# Design review: a minibinder against PilT

Target, the type IV pilus twitching motility protein PilT from Morganellaceae: MNMDNLIALSVKHNASDLHLCVGQVPVLRVDGELFSQTHCAAVTDDALRGWVKTILDQANYHRLMTKGQADLALFIRDQPLRVNIFMAGGLLNAALRLISPVVPSLEDILAPPVFAGLLSKTQSGLILVAGATGSGKSSTLAALLSYINQHFRRHVITLEDPVEFRHRSRQSLIRQREIGRDCEDYQQGLTAALRQDPDVIMLGELRDEAAIRLALTAAETGHLVLSTDESPNDFGKNH

Starting design, a minibinder of 79 residues: MEPYGITREDLLGALRVFPEIEFYLYLKPERAEALLRSLGVEPPEFEPDEYVWIGTRLSEDGEVVVISVEKVRPVWRRR

Folding the sequences together gives this model.
């Protein structure tokens, strides 16, 4: 099994995910649908196990052996990936999410004054980006964060599951924390973030009721909160 | 006036980047009223201790439309 070739194939087909199941050919997710790669050899236990041994550190290997799954980020052929290794039916499996390697600059897409107005006029509050899967929710958050990073002197803390777009600090100080690796959940991560001198808190999603309440409180007490959701009008209702 | 609040132009630019996305904004009453008037919507009456969710999207004609307005009284706020 040549992972470089499988990733190249996945990129060529514009796949969002690559699935490796022992005893089956590789499967790509393209435009929401699954496509078996019948031109490829079936994944063998030896091949998948051999690859897994090259990519897991000791902590993740222990997690795989004790919890039945392990989660990591890595690059293959400069393609950033989010990988989950897991046991199903006593057999090893891998799910690889292809992370977009490039986020278009908002300066390359739009005139800066338009986003400058929105972001400079929202020093505190909550902005939710809503839309269907594939509508650009995560890309929108990444673009907003990129704009903040390039044009404002802010401390930004993110909580993401997983981190999809890596940001290097420019004018802002960017600290991206991954759920399940850098903190246990959104509630704990958000509670901690409020003690870390943030100006901006970005949540990859906002679904847990305790996290929602804390995010609303953060917005009400002087922080800018950015997140995604599918049902934002249910948040924070009083009786 | 425009000095304190998000305007139709601010949202129009933002929504054009990803036209299938909706923006929901959680704002204090003054800013919510300014935004709604900028979008041609008469604001309902808001209490000073409330917050307002305003949902927006881009119409097929490329205009910013308000799709929801909802008042929220923060639980922690008491007098």
């Amino acid at each position: 099994m040549n992972m470089d070739n499988l990733i190249a194939l996945s990129v060529k087909h514009n796949a969002s995910d690559l699935h490796l199941c022992v005893g089956q050919v590789p499967v790509l997710r393209v435009d929401g649908e699954l496509f078996s790669q019948t031109h490829c050899a079936a994944v063998t236990d030896d091949a998948l196990r051999g690859w897994v041994k090259t990519i897991l550190d000791q902590a993740n290997y222990h997690r795989l052996m004790t919890k039945g799954q392990a989660d990591l980020a890595l690059f293959i052929r400069d393609q950033p990936l989010r990988v989950n290794i897991f046991m199903a039916g006593g057999l090893l499996n891998a799910a690889l999410r292809l992370i977009s390697p490039v986020v278009p600059s908002l300066e390359d897409i739009l005139a800066p004054p338009v986003f400058a107005g929105l972001l400079s006029k929202t020093q505190s509050g909550l902005i939710l980006v809503a839309g269907a899967t594939g509508s650009g929710k995560s890309s929108t958050l990444a673009a907003l964060l990129s704009y903040i990073n390039q044009h404002f002197r802010r401390h930004v803390i993110t909580l993401e599951d997983p981190v999809e777009f890596r940001h290097r600090s420019r004018q802002s100080l960017i600290r991206q924390r991954e759920i399940g690796r850098d903190c246990e959940d959104y509630q704990q991560g958000l509670t901690a973030a409020l003690r870390q001198d943030p100006d901006v808190i970005m949540l990859g999603e906002l679904r847990d009721e305790a996290a929602i309440r804390l995010a609303l409180t953060a917005a009400e007490t002087g922080h800018l909160v950015l997140s995604t959701d599918e049902s934002p009008n249910d948040f924070g209702k009083n009786h | 006036m425009e000095p304190y609040g998000i305007t139709r132009e601010d949202l129009l630019g933002a929504l054009r980047v990803f036209p299938e996305i909706e923006f929901y904004l959680y704002l204090k009453p003054e800013r919510a009223e300014a935004l709604l008037r900028s979008l041609g919507v008469e604001p309902p009456e808001f209490e000073p201790d409330e917050y307002v969710w305003i949902g927006t999207r881009l119409s097929e004609d490329g205009e910013v439309v308000v799709i929801s307005v909802e008042k929220v009284r923060p639980v922690w706020r008491r007098r």

The site centers on a target strand running from G125 to A130. The binder lays its first strand alongside it, with backbone hydrogen bonds from binder E22, Y24 and Y26 to target A130, L128 and L126, respectively. On one face of the paired strands, binder I21, F23 and L25 meet target I127, V129 and their surroundings, while the binder's first helix reaches target F115 and K121. On the other face, binder Y24, Y26 and W53 cover target L126, L128, L216, P232 and F235. Beside that nonpolar patch lies target E220, ringed by binder Y26, Y51, P74 and W76.

All structures and binding outcomes here come from computational prediction, not from measurement. Each round makes a swap in the template, meaning the best design so far, and is judged against it.

## The paired strands

Round 1 makes the swap Y24F in the binder's first strand, and the variant ranks lower than the template. Phenylalanine keeps the backbone hydrogen bond to target L128 and rests against L128, A130 and P232, just as tyrosine does. The only chemical difference is the missing hydroxyl, and the contacts do not explain the drop. Y24 stays.

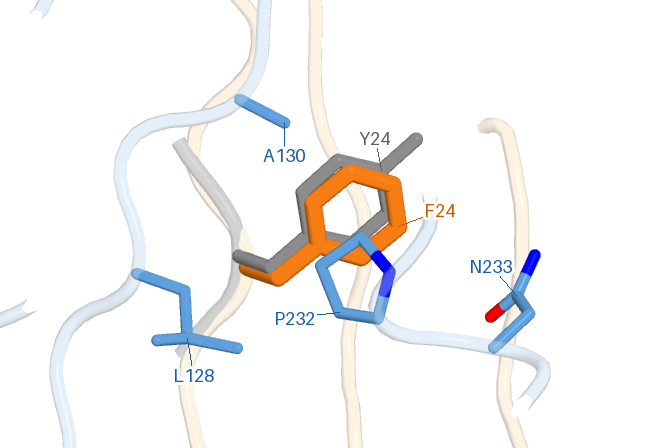
Y24F beside target L128, A130, P232 and N233, with the old side chain in gray, the new one in orange and target residues in blue. Each close-up shows one of several predicted models, with close polar atoms joined by dashes; the discussion ignores those that don't recur across predictions.

Round 2 tries Y24P at the same position, and predicted binding is greatly reduced. Where tyrosine pairs with target L128 and covers its neighbors, the proline variant cannot be placed on the target with any confidence. Proline has no backbone NH to donate and fits poorly within a paired strand, so it probably disrupts the pairing as well as removing the aromatic ring. The swap is dropped.

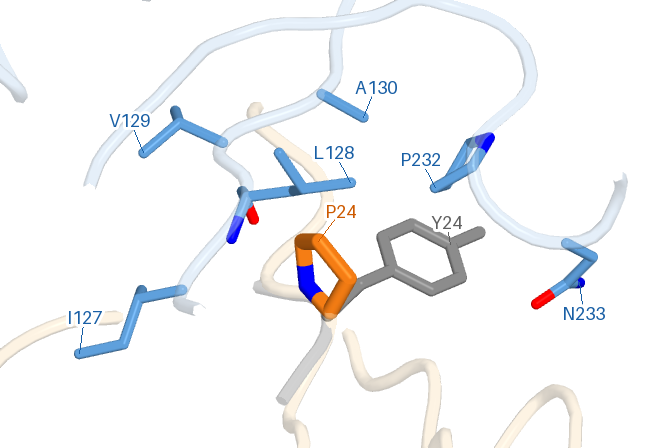
Y24P laid onto the earlier design's pose, with target I127 through A130, P232 and N233.

## The loop beside target E220

Round 3 introduces W76S in the binder's C-terminal loop, and the calculation favors it. Tryptophan lies against target E220 and forms a hydrogen bond to it. Serine retains both kinds of contact and adds a hydrogen bond from its backbone. Neighboring binder V75 also engages, touching target L216 and making its own backbone hydrogen bond to E220.

A plausible reading is that the smaller side chain lets the loop settle around the carboxylate, which is a good acceptor for backbone NH groups and a serine hydroxyl. W76S enters the template.

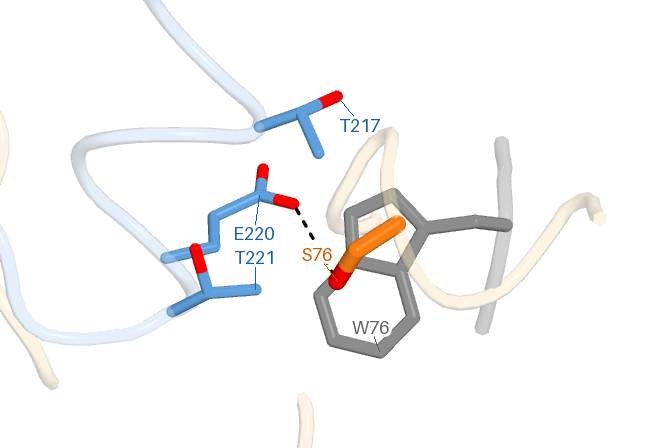
W76S with target T217, E220 and T221.

## The loops at either end of the target strand

With E20D, in the loop leading into the binder's first strand, round 4 leaves predicted binding essentially unchanged. Glutamate only grazes target A130, G131 and S135, and the shorter aspartate grazes G131 and S135. The charge is the same and neither side chain is much engaged, so there seems little to gain or lose. E20 is kept.

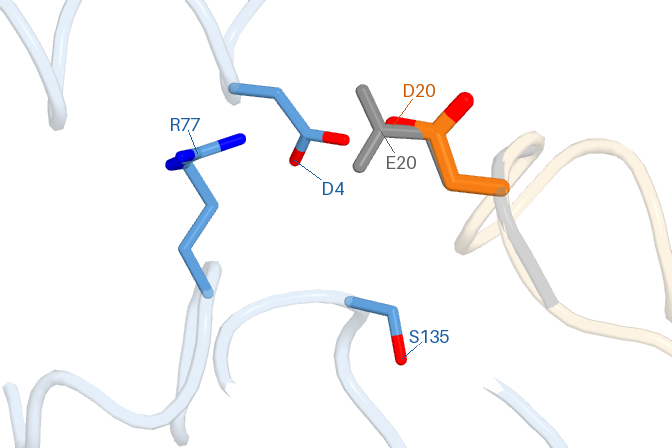
E20D, with the old binder laid onto the new pose, and target D4, R77 and S135.

Round 5 reverses a charge in the binder's second helix with R31E, and the result is expected to be a stronger binder. Arginine makes only glancing contact with target K121 and T122. Glutamate is also loosely engaged, though its reach extends to Q123 and S124. The clearer changes lie elsewhere: binder Y4 comes to rest on target L118 and K121 and forms a hydrogen bond to T122, while binder D10 loses its contact with G117 and K121, salt bridge included.

Removing a positive charge near target K121 may relieve repulsion and allow this rearrangement, but E31 itself shows no salt bridge to the target. The template now carries R31E+W76S.

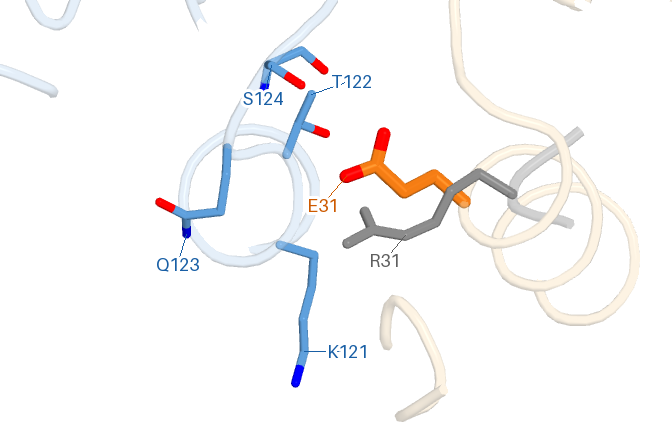
R31E next to target K121, T122, Q123 and S124.

Round 6 puts F18Q in the loop after the binder's first helix, and it ranks about level with the template. In the current pose, phenylalanine sits against target I109 and G136. Glutamine gives up those contacts for a hydrogen bond to target T140, and binder V17 loses touch with I109. The polar gain may offset the nonpolar loss. F18 remains.

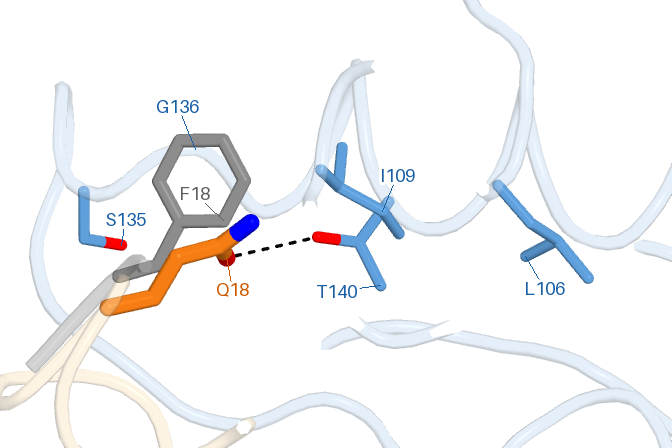
F18Q among target L106, I109, S135, G136 and T140.

## Target E220 and the face around L128

Round 7 tests S76E in the C-terminal loop, and the calculation shows no clear preference. Serine's hydrogen bonds to target E220 disappear, glutamate finds no lasting partner, and binder V75 lets go of L216 and E220, as might happen when like charges are brought together. In exchange, binder R77 forms a salt bridge with E220, and binder Y51 bonds to that residue's backbone. This second way of holding E220 may account for the even result. The template keeps S76.

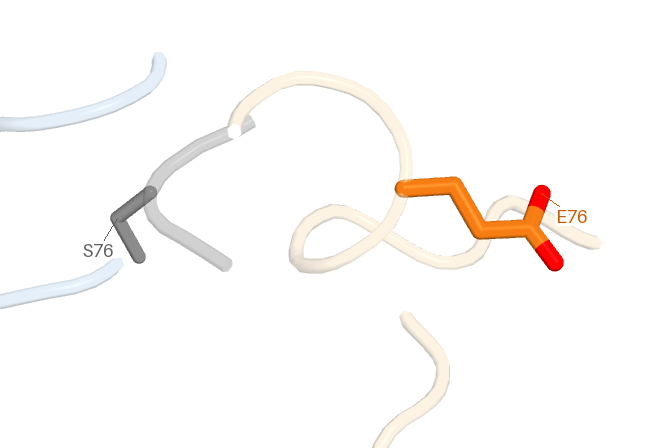
S76E, with the old binder laid onto the new pose and no target residue near enough to be drawn.

Round 8 applies Y24F again, now on the R31E+W76S template, and predicted binding is about the same. The backbone bond to target L128 and the contacts with L128, A130 and P232 all persist, while binder F18 slips away from target I109. Taken with round 1, this suggests that any value in the hydroxyl depends on the rest of the design, though the contacts do not show why. Tyrosine is retained.

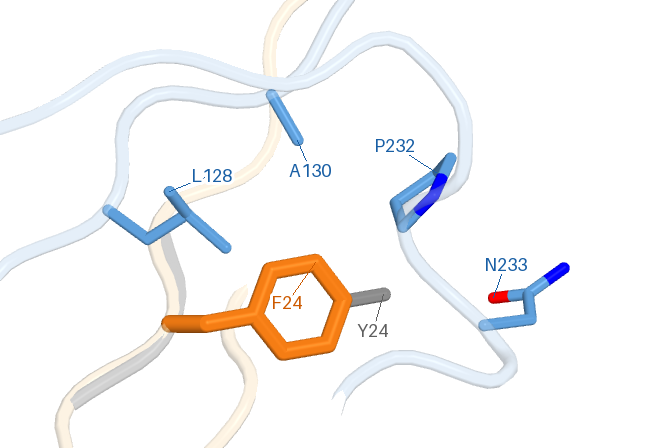
Y24F on the R31E+W76S template, with target L128, A130, P232 and N233.

## The rim near target S124 and L216

In round 9, E31Q removes the charge at position 31 of the binder and ranks neither higher nor lower. Glutamate's light contact with target K121 through S124 gives way to a hydrogen bond from glutamine to the backbone of S124. Elsewhere, binder E70 gains a salt bridge with target K237, and binder L25 loses contact with target L118. Since a neutral residue does about as well as an acidic one, the gain in round 5 may owe more to losing arginine than to adding negative charge. E31 stays in the template.

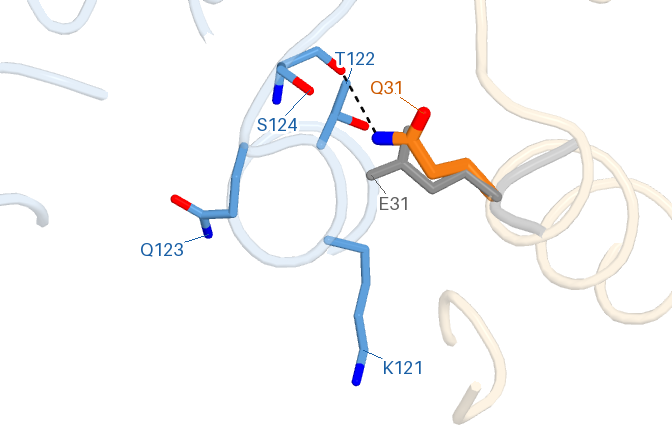
E31Q alongside target K121, T122, Q123 and S124.

Round 10 trims the C-terminal loop's valine with V75A, and predicted binding hardly moves. Valine leans on target R213 and L216 and bonds to E220 through its backbone. Alanine keeps no consistent hold on the target, and binder S76 loses its hydrogen bonds to E220 too.

The contacts do not explain why this costs so little. The result also qualifies round 3: if these bonds are dispensable, removing the bulky tryptophan may matter more than anything serine adds, which would also fit S76E. V75 is kept.

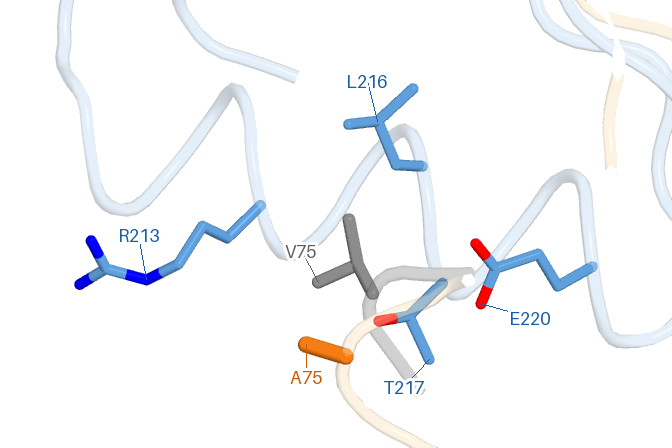
V75A with target R213, L216, T217 and E220.

Round 11 makes L27V toward the end of the binder's first strand, a swap neither favored nor disfavored by the calculation. Leucine and valine both just brush target T122 and S124. Valine generally suits strands, but that brings no evident benefit at this peripheral position, and the template is left as it is.

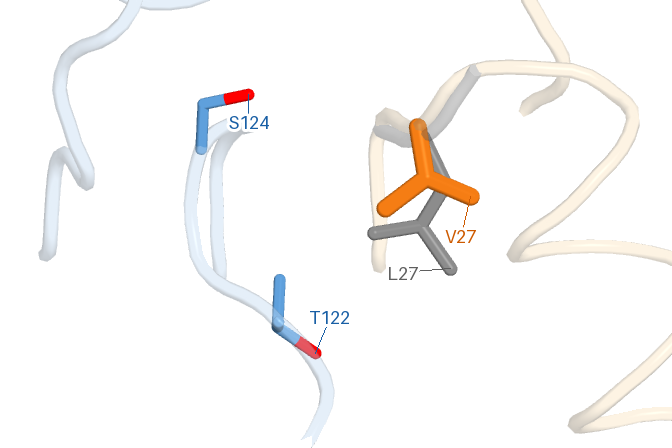
L27V near target T122 and S124.

## The face around target L118, V129 and G136

Round 12 returns to binder position 18 with F18Y, which ranks much like the template. Phenylalanine touches target I109 and G136, whereas tyrosine keeps only G136. With glutamine also tolerated here, a contact between this residue and I109 appears optional. The swap is not carried forward.

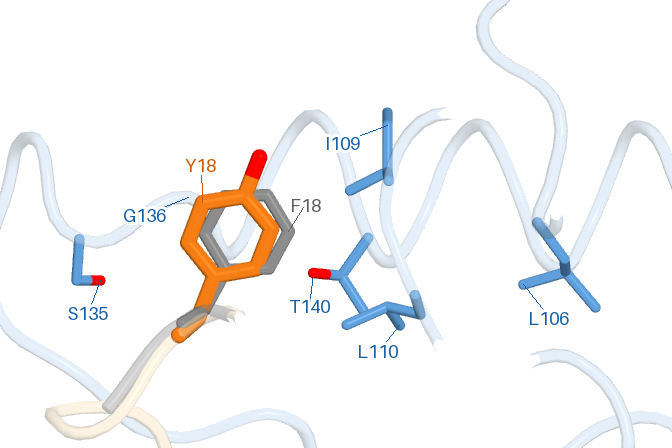
F18Y among target L106, I109, L110, S135, G136 and T140.

Round 13 tries L25I in the first strand, and the variant is expected to bind about as well as the template. Both isomers lie against target L118, and binder M1 picks up a contact with target K121. Moving the branch point preserves size and nonpolar character, which seems sufficient here. L25 remains.

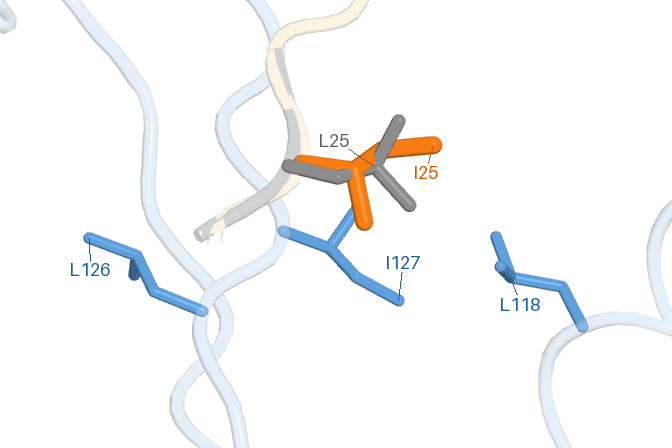
L25I with target L118, L126 and I127.

Round 14 removes a loop side chain with E20G, and predicted binding is effectively unchanged. Like glutamate, glycine skims target A130, G131 and S135, and it also comes near A132. Binder Y24 loses its contact with target P232. Together with E20D, this suggests that the side chain at position 20 contributes little. The template keeps E20.

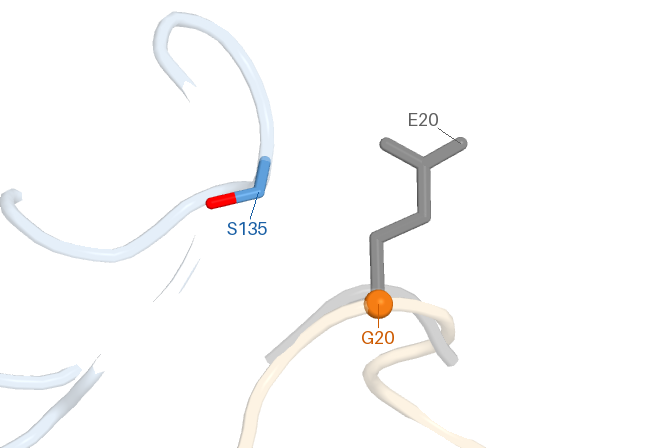
E20G beside target S135.

Round 15 places F23E in the first strand, and the calculation strongly disfavors it. Phenylalanine nestles among target F115, V129 and T140. Glutamate makes no stable contact with the target, and the binder adopts a different pose. The likely reason is that this largely nonpolar spot suits an aromatic ring but offers little to repay a carboxylate for giving up its water. F23 stays.

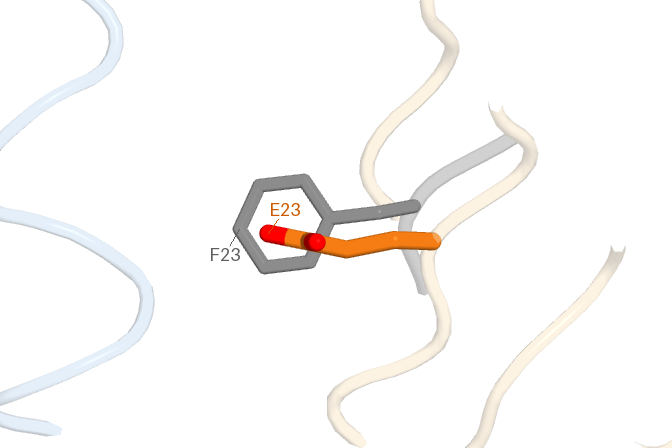
F23E, with the old binder laid onto the new pose and no target residue within drawing distance.

## The whole interface

The best design overall is R31E+W76S, which ranks far better than the starting design and has a confidently predicted interface.

Its sequence: MEPYGITREDLLGALRVFPEIEFYLYLKPEEAEALLRSLGVEPPEFEPDEYVWIGTRLSEDGEVVVISVEKVRPVSRRR

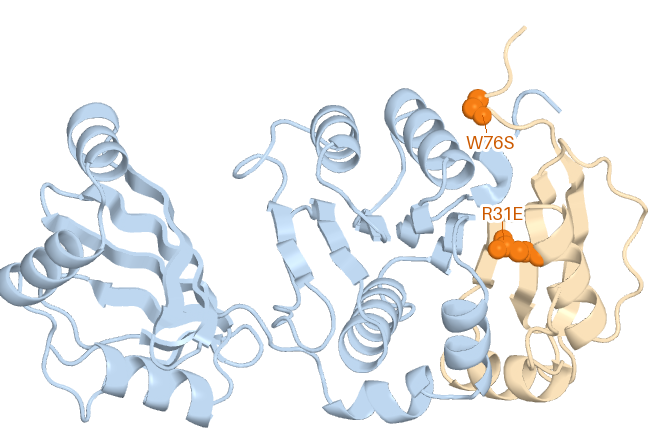
The final complex, with the target in pale blue, the binder in pale orange and the side chains changed by R31E+W76S as orange spheres.

The predictions favor a binder that pairs a strand with target L126, L128 and A130 and covers both faces with nonpolar side chains. The strongest evidence is at binder positions 23 and 24. Keep an aromatic ring at 23, facing target F115, V129 and T140, and avoid an acidic residue there. At 24, keep a ring and a backbone able to pair: tyrosine is the safer choice, phenylalanine at best matches it, and proline is heavily disfavored. Binder I21, Y26 and W53 also sit in the modelled core, though no swap tests them.

At the edges, the calculation prefers glutamate or glutamine to arginine at binder position 31, near target K121, and serine or glutamate to tryptophan at position 76, near target E220. No single hydrogen bond pattern between that loop and E220 appears essential. Binder positions 18, 20, 25, 27 and 75 tolerate the swaps tried without gaining from them, so an extra modelled contact is not enough, by itself, to expect stronger binding.